DUF1398 domain-containing protein: how a nanobody's side chains meet a mixed greasy and charged site

The site on this target poses two chemical problems at once. Its center is greasy and aromatic, with F25, F97, Y109, C118 and Y120 close together, and such a surface calls for nonpolar side chains of fitting size. Around it lie polar and charged groups: Q9, E13 and R19 on one side, D87 and D63 elsewhere. A binder has to cover the first without leaving the second poorly matched.

The target is a DUF1398 domain-containing protein from Actinomycetota, and the binder is a nanobody (VHH). Structures and outcomes alike are computed, not measured: each verdict on binding comes from a model's own scoring of the interface. Numbering runs sequentially along each chain shown, not by an antibody scheme.

Target sequence: MSSAIENLQAAHERAAQLRPRAHGFPLVAEVLRQAGVNRYHHSIPSGTTLYLTDAGAVVMQADPVVSGMTDVAPWNRDALIAAIRTDQAGDTSYSQFTRSCWEAGVVNYDVDLSGRTCTYAGAGGEQYVESYPQVEVDQR

Starting nanobody: QVQLVESGGGLVQPRGSLRLSCAASGFTDDYILVSWYRQAPGKEREMVSTIFSGNGRTNYSDSVKGRFTISRDNAKNTVYLHMNSLKPEDTAVYYCNAIFPLRDPWGQGTQVTVSS

Predicted complex (target, then binder):
């Protein structure tokens, strides 16, 4: 098992031990950043995440969102924004959020942990970018 | 609303056992890590146990190691916390939480009371 995998697992375990309430993702992102994760890319149809870290790249496979052959929906920026806002309000599960993004034409998203941005991308080169807040994490 | 549902709490005698369930409607396979926490009256919420979706790696706080077991039932998309050798100090509201790529939802919690 590589040190990149060990670092990534330890970072997620540490994030789980910390106690954020309303800002769960920004805390997780900062813990990952402190562990040397620079960026990660999530493919929505395949459920695959590529982490780029100082210690090397790691692939994590979750269950795919789609099966078989399927069309990609046309990009719909308003539907994407609605899906993000509904999820931020706590009104959807992550699987529902991910499917809504897929149905809005999103094929992947990329998190830049230095810049604290999430970039949602469509099949035709469309992009929608949002920032997340900085949070303080005890570095001990 | 958060879609994680805890169940299985209740009143139990010391040295008894309980099994808690954490169910996520339609999507537990998406998680990176599922964790159990507890919060006793007047105390801060503390991590109890974790399980990774990828390789099934588990972890436990020192206070429960050897007594509690976390497991996943893939067929039911449910994560369990098997609590054995229960002590009065295990009395708390137990919560599950999951880390996903862009989200970290909490459940409502389930009460566990260990009393003579």
């Amino acid at each position: 098992m590589s040190s990149a995998i060990e670092n990534l697992q330890a970072a997620h375990e540490r994030a789980a031990q910390l106690r954020p309430r309303a800002h769960g993702f920004p805390l997780v992102a900062e813990v990952l950043r402190q562990a040397g994760v620079n960026r990660y890319h999530h493919s929505i149809p395949s459920g695959t995440t590529l982490y780029l870290t100082d210690a090397g790249a790691v692939v994590m496979q979750a269950d795919p969102v789609v099966s078989g052959m399927t069309d990609v929906a046309p990009w719909n920026r308003d539907a994407l924004i609605a899906a993000i806002r509904t999820d931020q309000a706590g009104d959807t599960s992550y699987s529902q959020f991910t499917r809504s993004c897929w149905e809005a034409g999103v094929v992947n998203y990329d998190v830049d942990l230095s810049g604290r941005t999430c970039t949602y991308a469509g099949a035709g080169g469309e992009q929608y970018v949002e920032s997340y807040p900085q949070v303080e994490v005890d570095q001990r | 609303q958060v879609q994680l549902v805890e169940s299985g709490g209740g009143l139990v005698q010391p040295r008894g056992s309980l099994r808690l369930s954490c169910a996520a409607s339609g999507f537990t396979d998406d998680y990176i890590l599922v964790s159990w926490y507890r919060q006793a009256p007047g105390k801060e919420r503390e991590m109890v146990s974790t399980i990774f979706s990828g390789n099934g790696r588990t972890n436990y706080s020192d206070s429960v190691k050897g007594r509690f077991t976390i497991s996943r039932d893939n067929a039911k998309n449910t994560v369990y916390l098997h609590m054995n050798s229960l002590k009065p100090e295990d009395t708390a509201v137990y919560y599950c939480n999951a880390i996903f790529p862009l989200r970290d939802p909490w459940g409502q919690g389930t009460q566990v009371t260990v009393s003579s």

In the starting model, the binder's CDR3 covers the greasy center with L102, while R103 forms a salt bridge with the target's D87. CDR2 faces the target's Q9 and E13, and CDR1 lies near H12, M60 and D63. Each candidate below is compared with the incumbent, the best design up to that point.

1. Candidate 1 carries the mutation D104E, in CDR3. Predicted affinity is far higher, and E104 enters the incumbent. The original D104 touches only the target's G24. E104 keeps that contact, adds F25 and V28, and its side chain hydrogen-bonds to the backbone of F25. The likely reason is length: glutamate has the same charge as aspartate but reaches further.

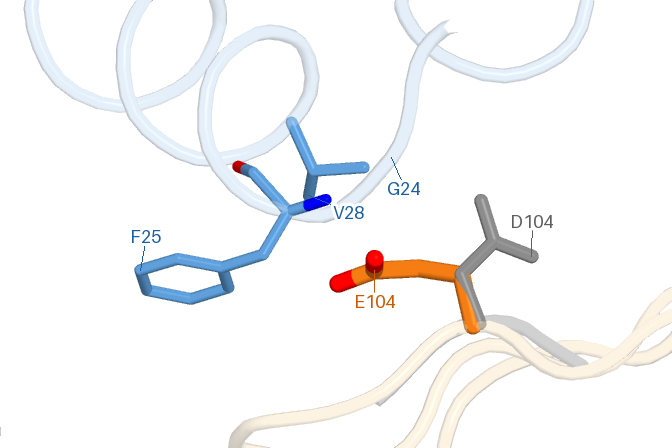
D104E beside target residues G24, F25 and V28, with the old side chain in gray, the new one in orange and the target's residues in blue. Each close-up shows one of several predicted models, with close polar atoms joined by dashes; the discussion ignores those that don't recur across predictions.

2. Candidate 2 carries R103Y, also in CDR3. Predicted affinity is lower, so R103 stays. In the incumbent, R103 packs against the target's D87 and Y94 and forms a salt bridge with D87. Y103 still packs there, reaches T92 and S93, and hydrogen-bonds to the backbone of T92, but the salt bridge is gone. The binder's Q3 also loses its contacts with T92 and S93. Tyrosine has no positive charge to offer D87, which probably outweighs its added contacts.

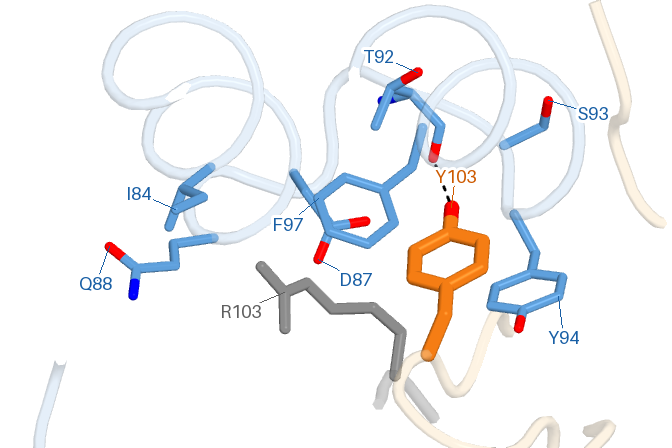
R103Y with target residues I84, D87, Q88, T92, S93, Y94 and F97.

3. Candidate 3 combines D30K and L33F in CDR1 with L102G in CDR3. Predicted affinity is far lower, and the incumbent is kept. Before the change, D30 packs on the target's A62 and Y94, L33 on H12, and L102 on F25, F97, Y109, C118 and Y120. The model settles on no reliable placement for the mutant, so its new contacts cannot be read. Glycine removes the whole side chain from the greasy center, a plausible contributor, but this candidate cannot separate the three mutations.

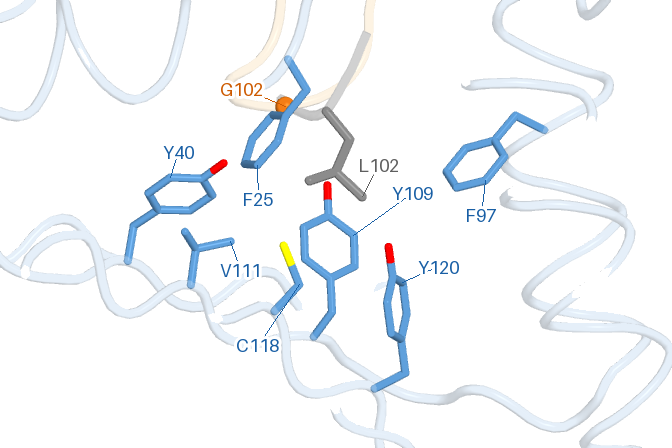
L102G with target residues F25, Y40, F97, Y109, V111, C118 and Y120.

4. Candidate 4 combines R57W in CDR2 with F100L and R103L in CDR3. Predicted affinity is far lower, and none of the three is adopted. In the incumbent, R57 hydrogen-bonds to the target's Q9 and pairs with E13, F100 packs on Y94, and R103 pairs with D87. Again the model gives no trustworthy pose. Two positive charges that face target acids are replaced by uncharged side chains, which may well hurt, though the share of each mutation is unknown.

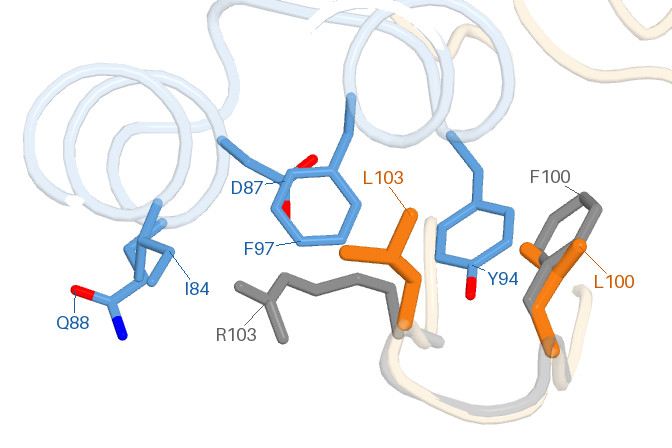
R103L and F100L laid onto the earlier design's pose, with target residues I84, D87, Q88, Y94 and F97.

5. Candidate 5 pairs N55D in CDR2 with N97S in CDR3. Predicted affinity is higher, and both mutations join the incumbent. D55 keeps the hydrogen bond to the target's Q9 that N55 makes, and residue 97 has no steady target contact before or after. Elsewhere, the binder's Y37 gains P20, N59 gains E13 and I99 gains A16, while F52 loses H12. The contacts at the mutated positions do not explain the gain, and the two mutations are not separated.

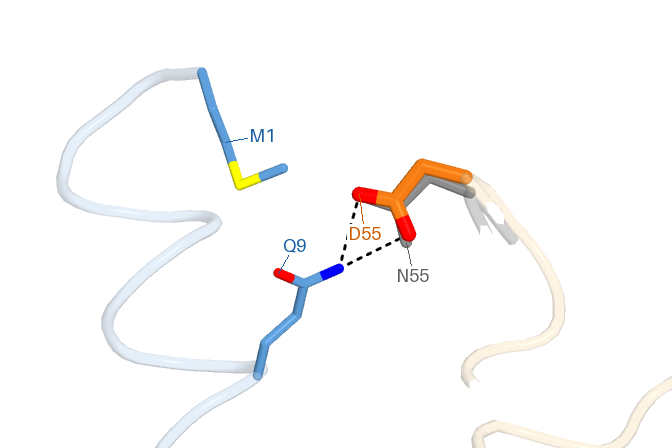
N55D with target residues M1 and Q9.

6. Candidate 6 pairs N59K in CDR2 with I99L in CDR3. Predicted affinity is lower, and the incumbent stands. N59 hydrogen-bonds to the target's E13 and packs on it; K59 only packs, with no salt bridge modelled despite the opposite charges. I99 packs on A16 and V28, whereas L99 keeps V28 and exchanges A16 for H12. The lost hydrogen bond and the lost nonpolar contact are both possible reasons, and the pair cannot be untangled.

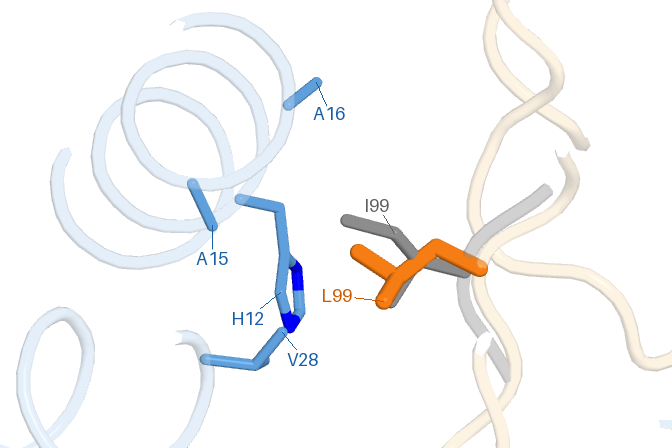
I99L with target residues H12, A15, A16 and V28.

7. Candidate 7 carries G26T, in CDR1. Predicted affinity is essentially unchanged, so G26 remains. G26 sits at the edge of the interface and makes only slight contact with the target's S95. T26 grazes S95 and S93 in the same light way. A small polar side chain adds little here, presumably because there is so little contact to improve.

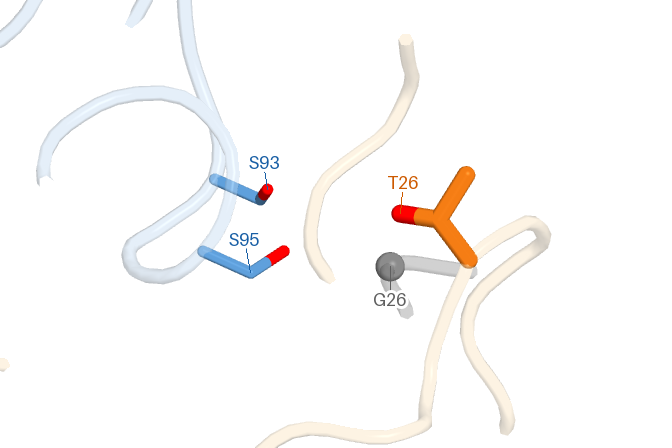
G26T with target residues S93 and S95.

8. Candidate 8 carries L102F, in CDR3. Predicted affinity is far lower, and L102 is retained. L102 packs on the target's F25, Y109, C118 and Y120. F102 keeps all four, adds F97 and V111, and the binder's G26 gains a backbone hydrogen bond to S95. The contact list therefore looks richer, not poorer, and does not explain the drop. One possibility is size: the larger ring may be a strained fit where leucine sits comfortably.

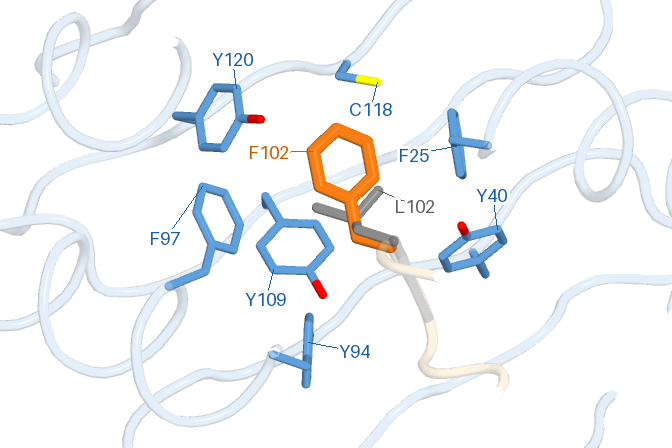
L102F with target residues F25, Y40, Y94, F97, Y109, C118 and Y120.

9. Candidate 9 pairs I99K with P101L, both in CDR3. Predicted affinity is far lower, and neither mutation is kept. I99 packs on the target's A16 and V28; P101 packs on Y94 and makes a backbone hydrogen bond to Y40. The mutant has no dependable pose to compare. Placing lysine's charge against nonpolar A16 and V28 is a likely cost, but P101L could contribute just as much.

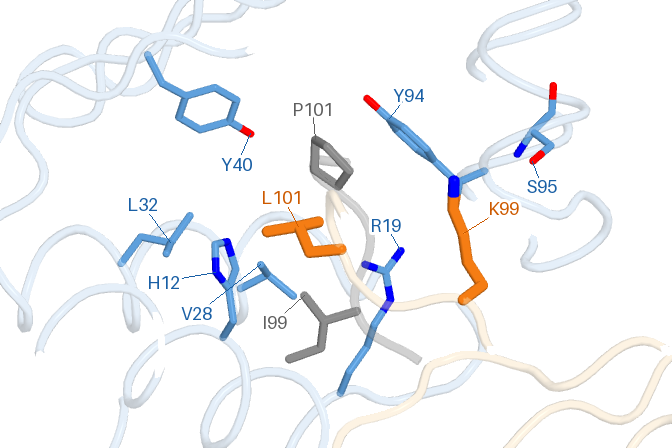
P101L and I99K with target residues H12, R19, V28, L32, Y40, Y94 and S95.

10. Candidate 10 carries S53T, in CDR2. Predicted affinity is far lower, and S53 stays in place. S53 has no steady contact with the target, while T53 packs on M60. Around it, the binder's F52 gains H12 and P101 gains H42, but I32 loses M60 and L102 loses C118. Gains and losses are both modest, and they do not account for so large a fall from one added methyl group.

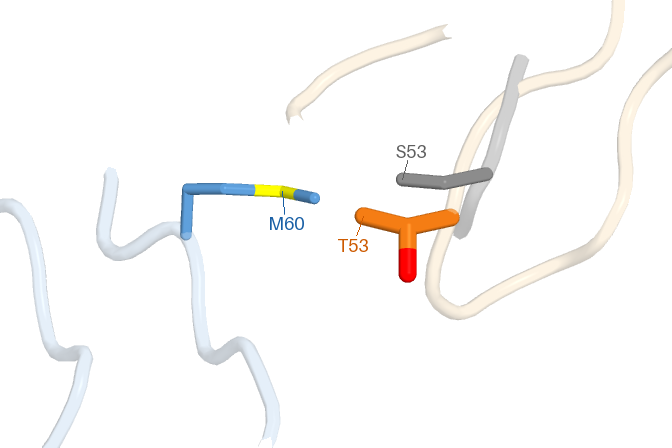
S53T with target residue M60.

11. Candidate 11 combines F27I in CDR1, F52V in CDR2 and F100S in CDR3. Predicted affinity is far lower, and the incumbent is unchanged. The binder's pose shifts. F27 barely meets the target's S95, while I27 packs on D63; V52 keeps the contact with Q9 that F52 makes and adds E13; S100 loses the packing of F100 on Y94. D55 also loses its hydrogen bond to Q9, and L102 loses C118. Losing an aromatic partner for Y94 is a reasonable suspect, not an isolated cause.

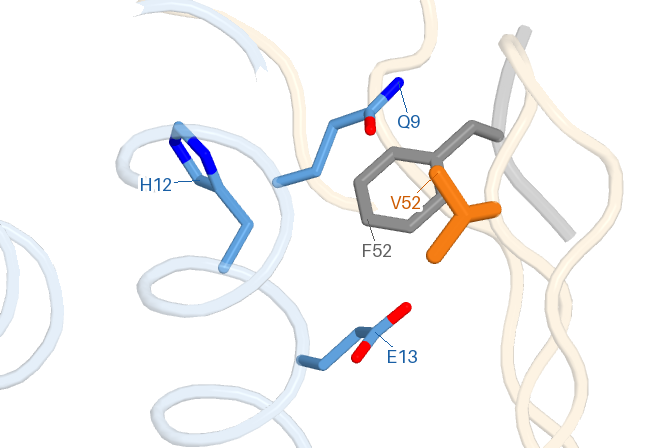
F52V with target residues Q9, H12 and E13.

12. Candidate 12 pairs D55Y in CDR2 with R103Y in CDR3. Predicted affinity is lower, and both original residues stay. The pose shifts here too. Y55 gives up the hydrogen bond to the target's Q9 and packs on M1. Y103 leaves D87 and Y94, packs on A15, R19, G24, L27 and V28, and hydrogen-bonds to the backbone of A15. P101 loses its backbone hydrogen bond to Y40. As in candidate 2, the salt bridge with D87 disappears, which probably costs something, though D55Y may share the blame.

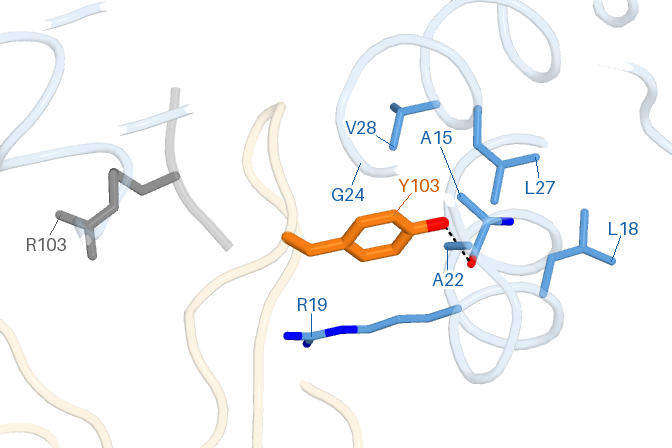
R103Y, with the old binder laid onto the new pose, and target residues A15, L18, R19, A22, G24, L27 and V28.

13. Candidate 13 combines F27Q and D29N in CDR1 with R57K in CDR2. Predicted affinity is higher, and all three mutations enter the incumbent. F27 barely meets the target's S95, whereas the side chain of Q27 hydrogen-bonds to the backbone of P64. D29 lies lightly against A62 and D63; N29 lies lightly against M60 and A62. K57 loses the hydrogen bond from R57 to Q9 and only brushes Q9 and E13. Exchanging a greasy side chain for a polar one at this polar edge is a plausible benefit, but the three are not tested apart.

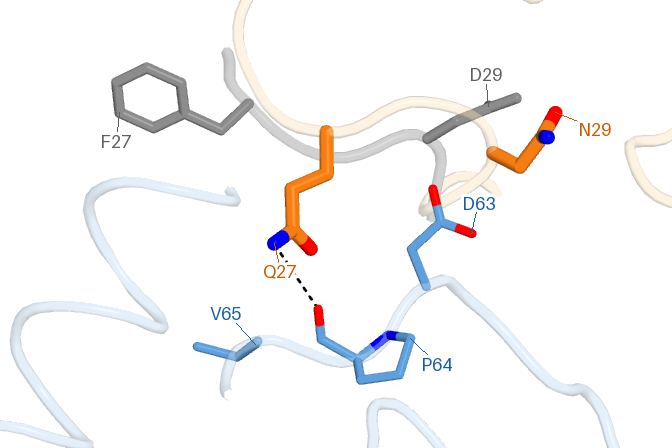
F27Q and D29N with target residues D63, P64 and V65.

14. Candidate 14 pairs Q27F in CDR1 with E104D in CDR3, restoring the starting residue at each position. Predicted affinity is far lower, and Q27 and E104 remain. F27 has no steady contact and loses the hydrogen bond to the backbone of the target's P64. D104 keeps its hydrogen bond to the backbone of F25 and gains a salt bridge with R19, but no longer packs on F25. The shorter acid's reduced reach fits the result of candidate 1; how much Q27F adds is unclear.

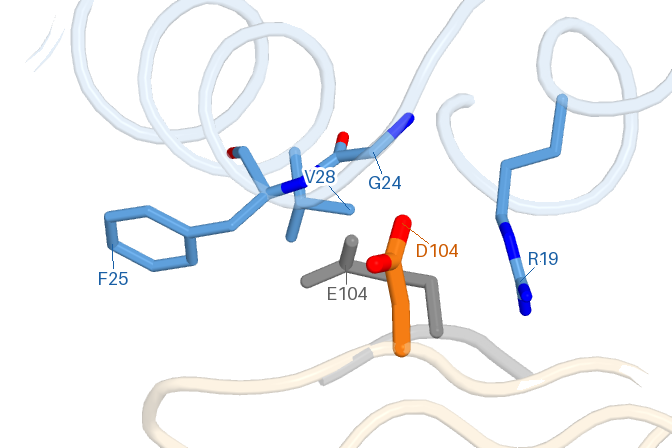
E104D with target residues R19, G24, F25 and V28.

15. Candidate 15 carries L102G, in CDR3. Predicted affinity is far lower, and L102 stays. L102 packs on the target's F25, F97, Y109, C118 and Y120; G102 loses all five and makes only a backbone hydrogen bond to Y40, while P101 gives up its own. Q3 also loses its contacts with S93 and the backbone of Y94. With no side chain, glycine leaves the greasy center uncovered, the probable reason for the fall. Here the mutation stands alone, as it does not in candidate 3.

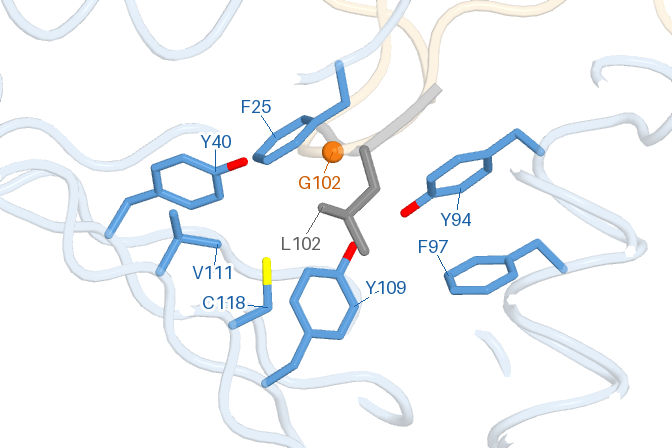
L102G with target residues F25, Y40, Y94, F97, Y109, V111 and C118.

The best design overall is candidate 13, with predicted affinity far higher than that of the starting nanobody. It differs from the start by F27Q, D29N, N55D, R57K, N97S and D104E.

Final nanobody: QVQLVESGGGLVQPRGSLRLSCAASGQTNDYILVSWYRQAPGKEREMVSTIFSGDGKTNYSDSVKGRFTISRDNAKNTVYLHMNSLKPEDTAVYYCSAIFPLREPWGQGTQVTVSS

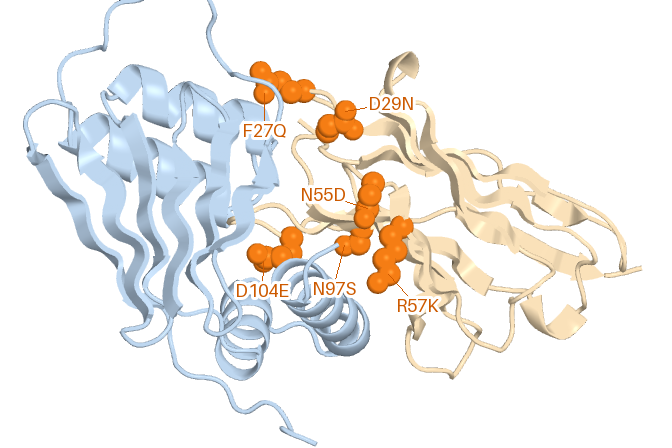
The whole final complex, with the target in pale blue, the binder in pale orange and the side chains that differ from the start as orange spheres.

What this target wants from a binder

The predictions favor a CDR3 that carries most of the interface. At 102 they favor leucine, a nonpolar side chain of middling size against the target's F25, F97, Y109, C118 and Y120. Glycine and phenylalanine, each tried alone, are both predicted to be far worse, so more contacts do not guarantee a better result. At 103 they favor a positive charge facing D87: tyrosine alone does worse, and leucine fails in company with other mutations. At 104 they favor glutamate over aspartate, whose shorter side chain packs on less of the surface around G24, F25 and V28.

Other lessons are softer. Isoleucine at 99 suits the nonpolar A16 and V28, and phenylalanine at 100 suits Y94, but their replacements were tried only in combination. Near P64, a polar side chain such as Q27 looks preferable to phenylalanine, again with other mutations present. In CDR2, D55 keeps a hydrogen bond to Q9, and K57 is tolerated in place of arginine within a better-scoring combination. S53 is best left alone, although the contacts do not say why.

The predictions advise against emptying or overfilling the greasy center, removing the charge that faces D87, or judging a mutation by its count of contacts. None of this shows that any of these designs binds; that remains for experiment.